# Editing a nanobody against an Acidovorax antitoxin-domain protein

The target was an antitoxin Xre/MbcA/ParS toxin-binding domain-containing protein from an unclassified Acidovorax, and the binder was a 118-residue nanobody.

Target sequence, possibly one domain of the protein: MNRHSESPENVPTPSHANADTKLDTAVTERTLLQRDLFLRAAEVFGSEGPMWMAKPHDLLNGKSPKEHATNEAGCSKVRQILNSIEYGGVV

Starting nanobody: QVQLVESGGGLVQPGGSLRLSCVASGFTISIGGTNWFRQAPGKEREFVAGVGGASGRTYYADSVKGRFTVSRDDAKNTVYLQMNSLKPEDTGVYYCKRLGPYSGAELWGQGTQVTVSS

Predicted structure:
């Protein structure tokens, strides 16, 4: 059974193990990327960091930073926003 | 309603000192960073110095390192800019700025004039 078999690359091996391993790897990578964002948010907002990561943001089209940061590009955007807040934006 | 208000500017001779204040109203100054910018006549605003939010980390433009010190007093909801060894090229209107944490919108003060002249 292929949960994400919109792509042929989602076929498991013994099919389950490969599919499960690939999903576990992706979750682990996202968790590590988001951990760095939560640490950065704590530097900017202190104890309010987790709340900021969970609340909608206008520059993310209403998604929270946590919801947006599902891959490197999303994490990079969230990191840019955090940097702008700390450094007072561009100029 | 949120605002930033600068004060402490004035006329000072080269080599002199001034301390600027940036008072925040309607939000907590330590949530998010606060930065100082300046604008000389006929020039664009340029970054001067800033202090991070919870980290309290400070950072400075190369032109002011060693002469200017930024600090923050959370009890007074205020960021300061101590300017020492002032030079004529430091003349300008000084603004404090921050971004809305959930909007990305810029919040600027009205500015305070600093004039360094013989």
């Amino acid at each position: 059974m292929n949960r994400h078999s919109e792509s042929p690359e989602n076929v498991p091996t013994p099919s389950h193990a490969n599919a499960d391993t690939k999903l576990d790897t992706a979750v682990t990578e996202r968790t590590l990327l988001q951990r760095d964002l939560f640490l950065r948010a704590a530097e900017v907002f202190g104890s309010e960091g987790p709340m900021w990561m969970a609340k909608p943001h206008d520059l993310l089209n209403g998604k929270s930073p946590k919801e947006h940061a599902t891959n490197e590009a999303g994490c990079s955007k969230v990191r840019q926003i955090l940097n702008s807040i700390e450094y007072g934006g561009v100029v | 309603q949120v605002q930033l208000v600068e004060s402490g500017g004035g006329l000072v001779q080269p080599g002199g000192s001034l301390r600027l204040s940036c008072v925040a109203s309607g939000f907590t100054i330590s949530i998010g960073g606060t930065n100082w910018f300046r604008q000389a006549p006929g020039k664009e605003r340029e970054f001067v110095a800033g202090v991070g939010g919870a980290s309290g980390r400070t950072y400075y433009a190369d032109s002011v390192k060693g002469r200017f010190t930024v600090s923050r007093d959370d009890a007074k909801n205020t960021v300061y800019l101590q300017m020492n060894s002032l030079k004529p090229e430091d003349t300008g209107v000084y603004y404090c700025k921050r971004l809305g944490p959930y909007s990305g919108a810029e919040l600027w003060g009205q500015g305070t004039q600093v004039t360094v002249s013989s």

The site comprised three stretches of helix and loop on the target: Arg40 to Glu48, Met51 to Leu59, and Ser84 to Gly89. The nanobody met them with its three binding loops, CDR1, CDR2 and CDR3. Residues are numbered sequentially along each chain, not by an antibody scheme.

All structures and binding effects were predicted by computation, and none was measured. Each trial edited the baseline, meaning the best nanobody so far, and was compared with it.

## 1. Arg57Lys

Arg57 in CDR2 formed salt bridges with target Glu43 and Glu86 but lay near the target's positive Arg40. Predicted binding by the Arg57Lys variant resembled that of the baseline, which was retained. Lys57 made no stable contact, so relief from repulsion may have offset the lost bridges.

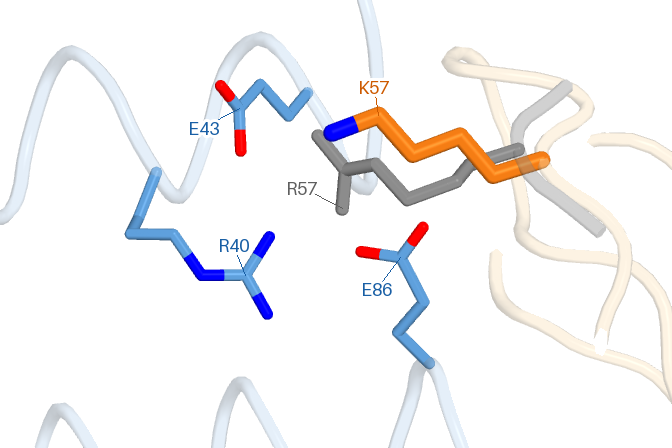
Arg57Lys, with the old side chain in gray, the new one in orange, and target Arg40, Glu43 and Glu86 in blue. Each close-up shows one of several predicted models, with close polar atoms joined by dashes; the text goes by what most predictions agree on, which may be fewer bonds.

## 2. Pro101Ser and Tyr102Ser

In CDR3, Pro101 rested on target Phe45, and Tyr102 on target Trp52 and Lys55. With both serines in place, the binder was predicted to bind far worse. Ser101 still met Phe45, while Ser102 hydrogen-bonded to target His57, Asp58 and Leu59. These bonds probably could not replace the aromatic packing, proline's rigidity, or both.

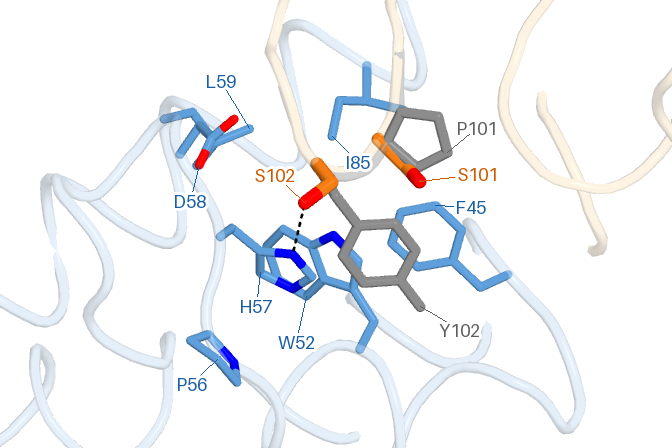
Pro101Ser and Tyr102Ser near target Phe45, Trp52, His57, Asp58 and Leu59.

## 3. Tyr59Glu and Ser103Tyr

Tyr59 in CDR2 lay against target Glu86 and Tyr87, while Ser103 in CDR3 grazed target His57 to Leu59. The pair seemed to hurt modelled binding severely, and no reliable bound arrangement emerged. An acid near Glu86 or added bulk in CDR3 could have been responsible.

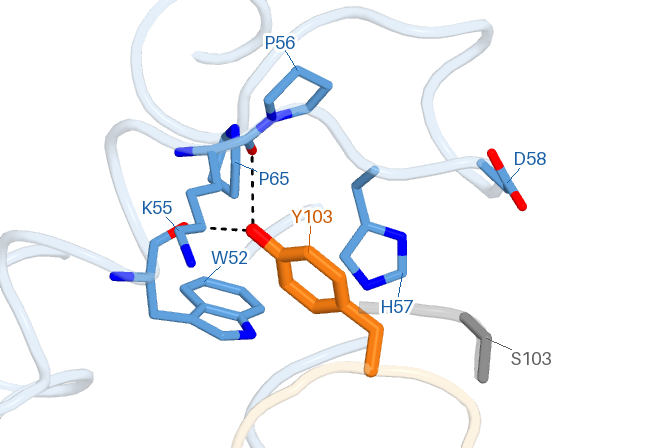
Ser103Tyr with target Trp52, Lys55, His57 and Asp58.

## 4. Ile31Arg and Lys97Asn

Ile31 in CDR1 touched target Phe45, and Lys97 in CDR3 hydrogen-bonded to the backbone of target Gly88. As a result of the two edits, predicted affinity fell sharply. The binder could not be placed with confidence, so contacts could not show which edit mattered.

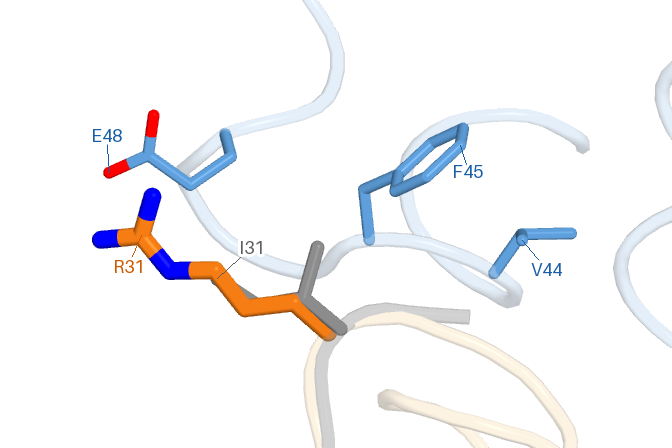
Ile31Arg laid onto the earlier design's pose, beside target Val44, Phe45 and Glu48.

## 5. Lys97Tyr and Tyr102Arg

The binder was altered at Lys97, which met target Gly88, and Tyr102, which leaned on target Trp52 and Lys55. Its modelled grip was thereby greatly loosened, and its position became uncertain. Tyrosine may have been a poor substitute for lysine's flexible hydrogen-bond donor, or Lys55 may have repelled the arginine.

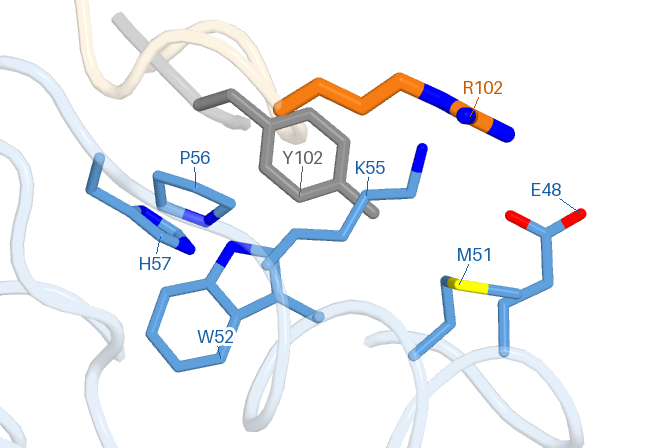
Tyr102Arg with target Glu48, Met51, Trp52 and Lys55.

## 6. Gly33Glu

Gly33 in CDR1 shared a backbone hydrogen bond with target Ile85. Gly33Glu rendered the binder far less potent in predicted binding, with no dependable pose. Such a close approach between backbones probably left little room for a side chain.

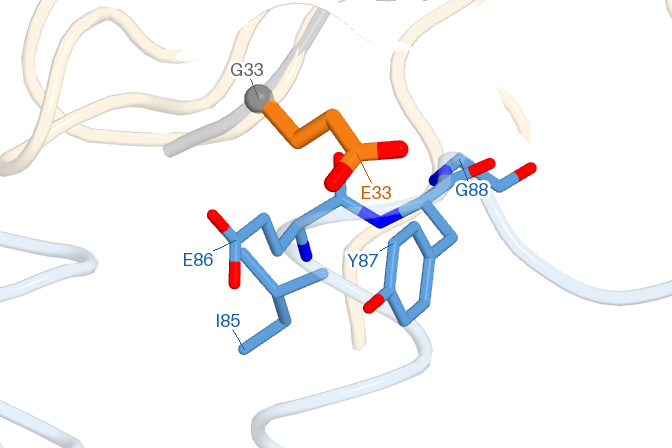
Gly33Glu laid onto the earlier design's pose, beside target Ile85 to Gly88.

## 7. Gly52Asp

Gly52 in CDR2 only brushed target Glu86. Predicted binding by the Gly52Asp variant trailed far behind that of the baseline. No trustworthy complex emerged, but aspartate would plausibly have added both bulk and negative charge beside an acidic patch.

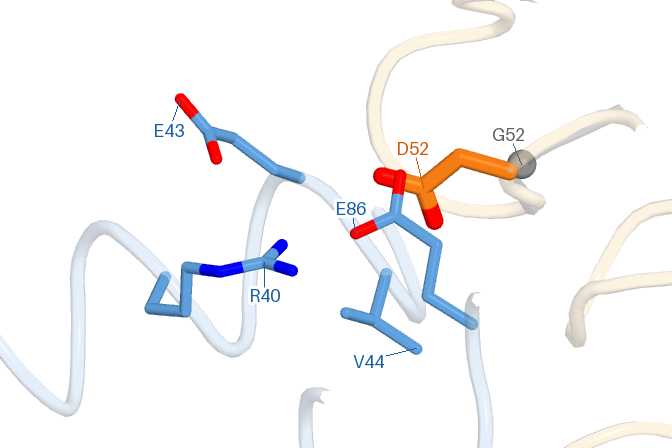
Gly52Asp laid onto the earlier design's pose, near target Arg40, Glu43, Val44 and Glu86.

## 8. Gly33Phe and Ser103Gly

Gly33 bonded to the backbone of target Ile85, and Ser103 skimmed the target loop around Asp58. With these edits in place, the binder was expected to bind much worse, and its placement was unresolved. Crowding by phenylalanine seemed likely, though a more flexible CDR3 could have contributed.

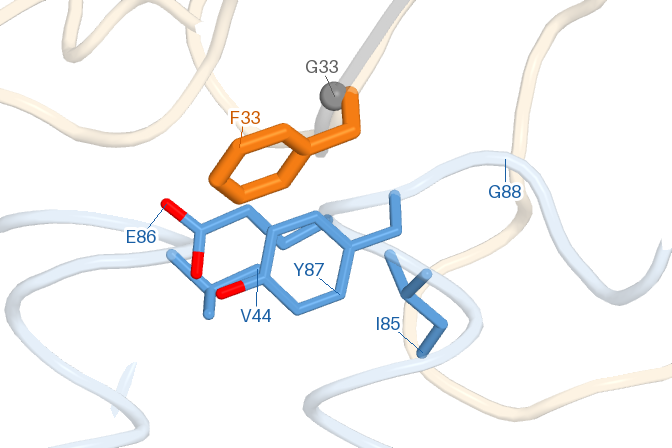
Gly33Phe laid onto the earlier design's pose, near target Val44 and Ile85 to Gly88.

## 9. Leu99Ile

Leu99 in CDR3 nestled against target Ser84, Ile85 and Gly88. Leu99Ile appeared to help computed binding and entered the baseline. Ile99 touched the same residues, while binder Ser55 stopped packing against target Glu43. The contacts did not explain the gain, although branching nearer the backbone may have improved the fit.

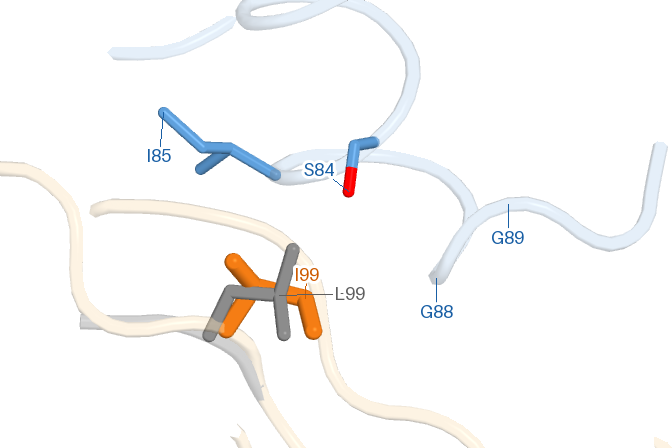
Leu99Ile with target Ser84, Ile85, Gly88 and Gly89.

## 10. Gly33Lys and Ser55His

Gly33 bonded to target Ile85, and Ser55 in CDR2 hydrogen-bonded to target Glu43 and Glu86. After both edits, predicted affinity decreased steeply. Lys33 lay against Glu86 without the Ile85 bond, His55 found no stable partner, and backbone bonds to target Val44 were rearranged. Either larger side chain might have displaced the loops.

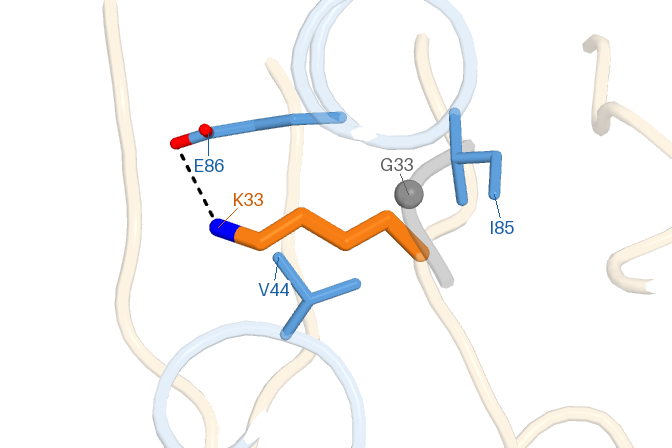
Gly33Lys with target Val44, Ile85 and Glu86.

## 11. Ile31Thr and Tyr59His

The binder was altered at Ile31, which touched target Phe45, and Tyr59, which met target Tyr87 and bonded to the backbone of target Glu86. Its predicted grip tightened, and both edits were carried forward.

Thr31 made only glancing contact, and His59 kept the packing against Tyr87. Binder Asn35 gained a hydrogen bond to the Glu86 backbone, and binder Arg57 a salt bridge to its side chain, though binder Gly32 and Ser55 each lost a bond. The smaller ring may have let its neighbours settle better, but this trial did not separate the edits.

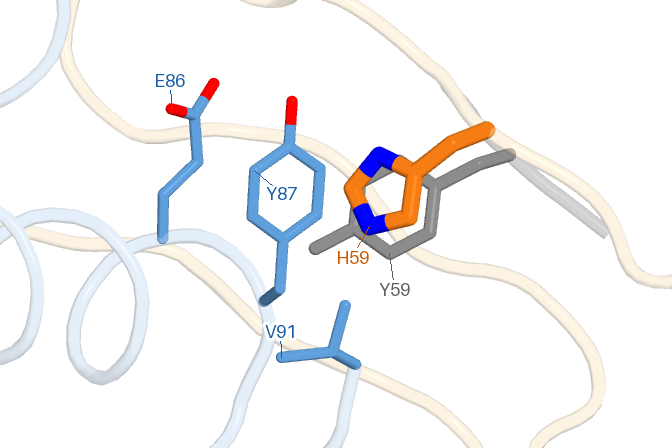
Tyr59His with target Glu86, Tyr87 and Val91.

## 12. Ser55Arg and Ile99Leu

Ser55 shared a backbone bond with target Glu43, and Ile99 covered target Ser84, Ile85 and Gly88. The edits rendered the binder less potent in modelled binding. Arg55 touched Glu43 without that bond, Leu99 retained only Ser84, and links to target Glu86 were lost elsewhere. Restoring leucine probably cost something, given trial 9, and arginine may have added to the loss.

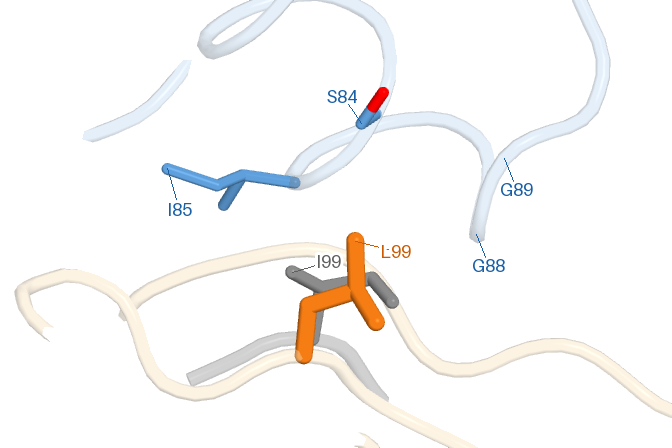
Ile99Leu with target Ser84, Ile85, Gly88 and Gly89.

## 13. Ser30Asn and Ser103Thr

Ser30 in CDR1 lightly touched target Val44, as Ser103 did target His57 to Leu59. Predicted binding by this variant surpassed that of the baseline, and both edits were kept. The new residues remained peripheral, but binder Gly32 regained its backbone bond with Val44, suggesting an indirect effect on loop shape from either or both.

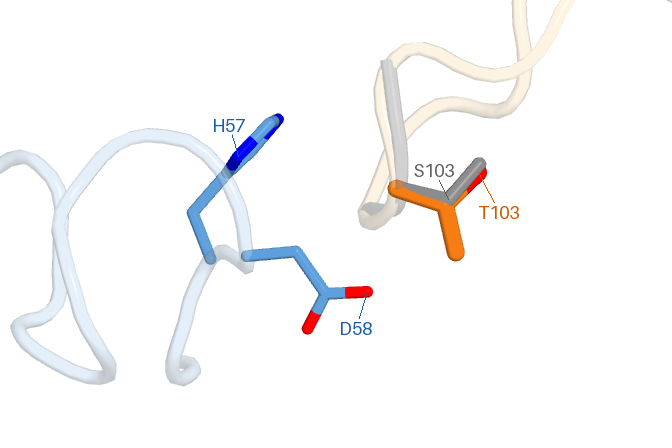
Ser103Thr with target His57 and Asp58.

## 14. Gly33Ala

Gly33 still held its backbone bond to target Ile85. With alanine in place, the binder was predicted to bind far worse and had no convincing pose. Even a methyl group seemed too much, implying a tight space or a backbone shape that required glycine.

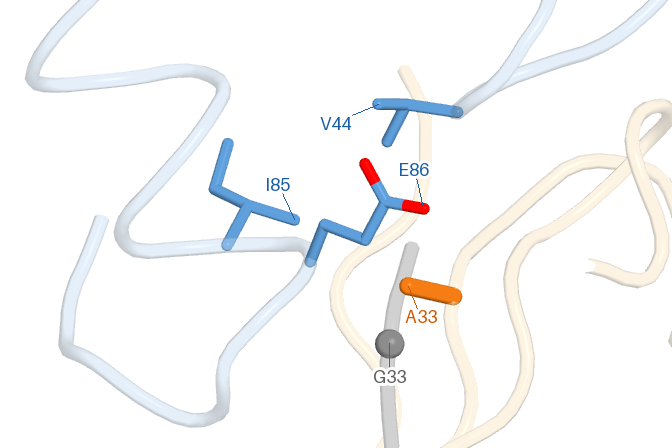
Gly33Ala with target Val44, Ile85 and Glu86.

## 15. Arg57Lys and Gly104Pro

Arg57 bridged to target Glu43 and Glu86, while Gly104 in CDR3 grazed target His57 and Leu59. The pair seemed to hurt computed binding badly. Lys57 lost both bridges, Pro104 pressed on Leu59, and binder Gly32 lost its bond to target Val44. Since Arg57Lys alone had been about neutral on an earlier baseline, proline's backbone restriction was a plausible but unproven cause.

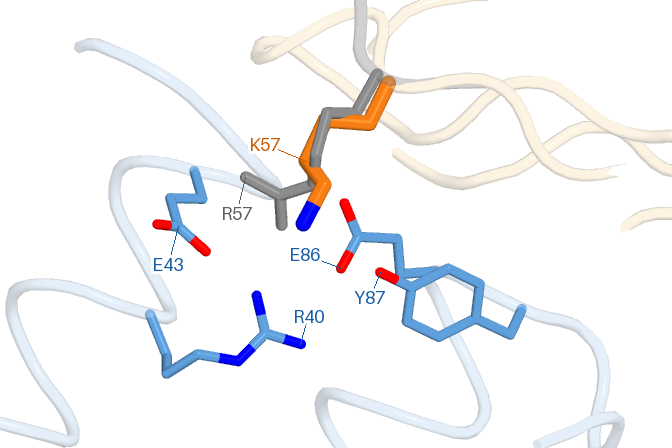
Arg57Lys with target Arg40, Glu43, Glu86 and Tyr87.

## 16. His59Tyr

His59 rested against target Tyr87. As a result of His59Tyr, predicted affinity decreased. Tyrosine added packing and a hydrogen bond with target Glu86, yet binder Gly32 lost its bond to target Val44. This reversal isolated a preference for histidine, perhaps because the smaller ring suited the interface as a whole.

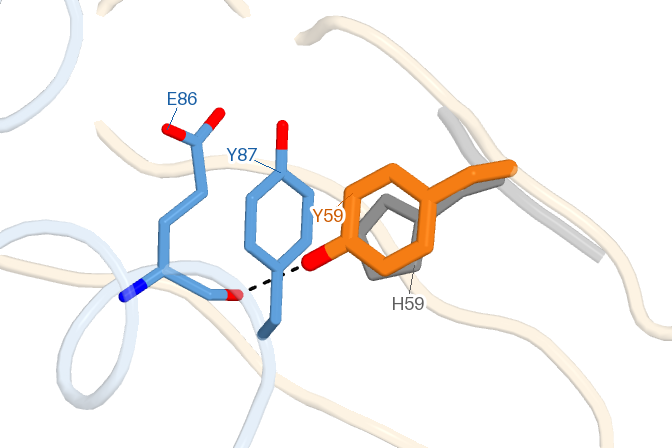
His59Tyr with target Glu86 and Tyr87.

## 17. Ile99Ser

The binder was altered at Ile99, which sat against target Ser84, Ile85 and Gly88. Its modelled grip was greatly loosened. Ser99 reached only Ile85, suggesting that a small polar side chain could not fill the space.

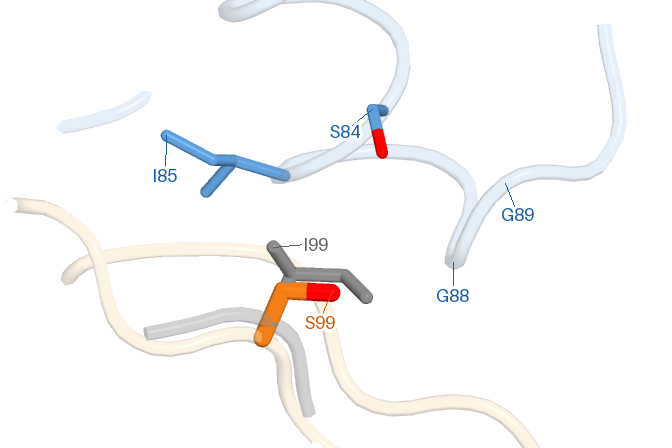
Ile99Ser with target Ser84, Ile85, Gly88 and Gly89.

## The final design and what the target favored

The best design came from trial 13 and carried Ser30Asn, Ile31Thr, Tyr59His, Leu99Ile and Ser103Thr. It was predicted to bind far better than the starting nanobody, with a confidently modelled interface.

Final nanobody: QVQLVESGGGLVQPGGSLRLSCVASGFTINTGGTNWFRQAPGKEREFVAGVGGASGRTHYADSVKGRFTVSRDDAKNTVYLQMNSLKPEDTGVYYCKRIGPYTGAELWGQGTQVTVSS

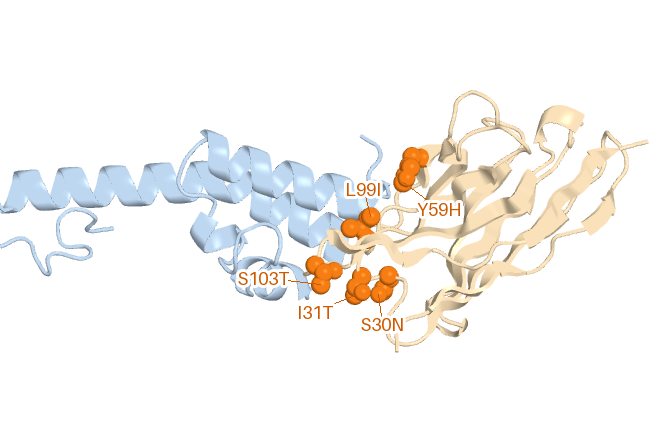
The final complex, with the target in pale blue, the binder in pale orange and side chains that differ from the start as orange spheres.

The predictions favored a close backbone fit, with binder Gly32, Gly33, Ala54 and Ser55 hydrogen-bonding to the target backbone at Glu43, Val44 and Ile85. Binder position 33 wanted glycine, position 99 the branched, nonpolar isoleucine over leucine or serine, and position 59 histidine over tyrosine. The favored binder also kept the rings of Pro101 and Tyr102 against target Phe45 and Trp52, and the polar Asn35 and Lys97 bonded to the backbone of target Glu86 and Gly88, though none of these was tested alone. Binder Arg57 supplied salt bridges, but lysine did about as well in the starting design.

The predictions argued against any side chain at binder position 33, an acid at 52 and a small polar residue at 99. Less certainly, because the edits were paired, they disfavored bulk at 55, loss of the aromatic ring at 102 and proline at 104. What they rewarded were modest changes of shape that preserved the backbone fit.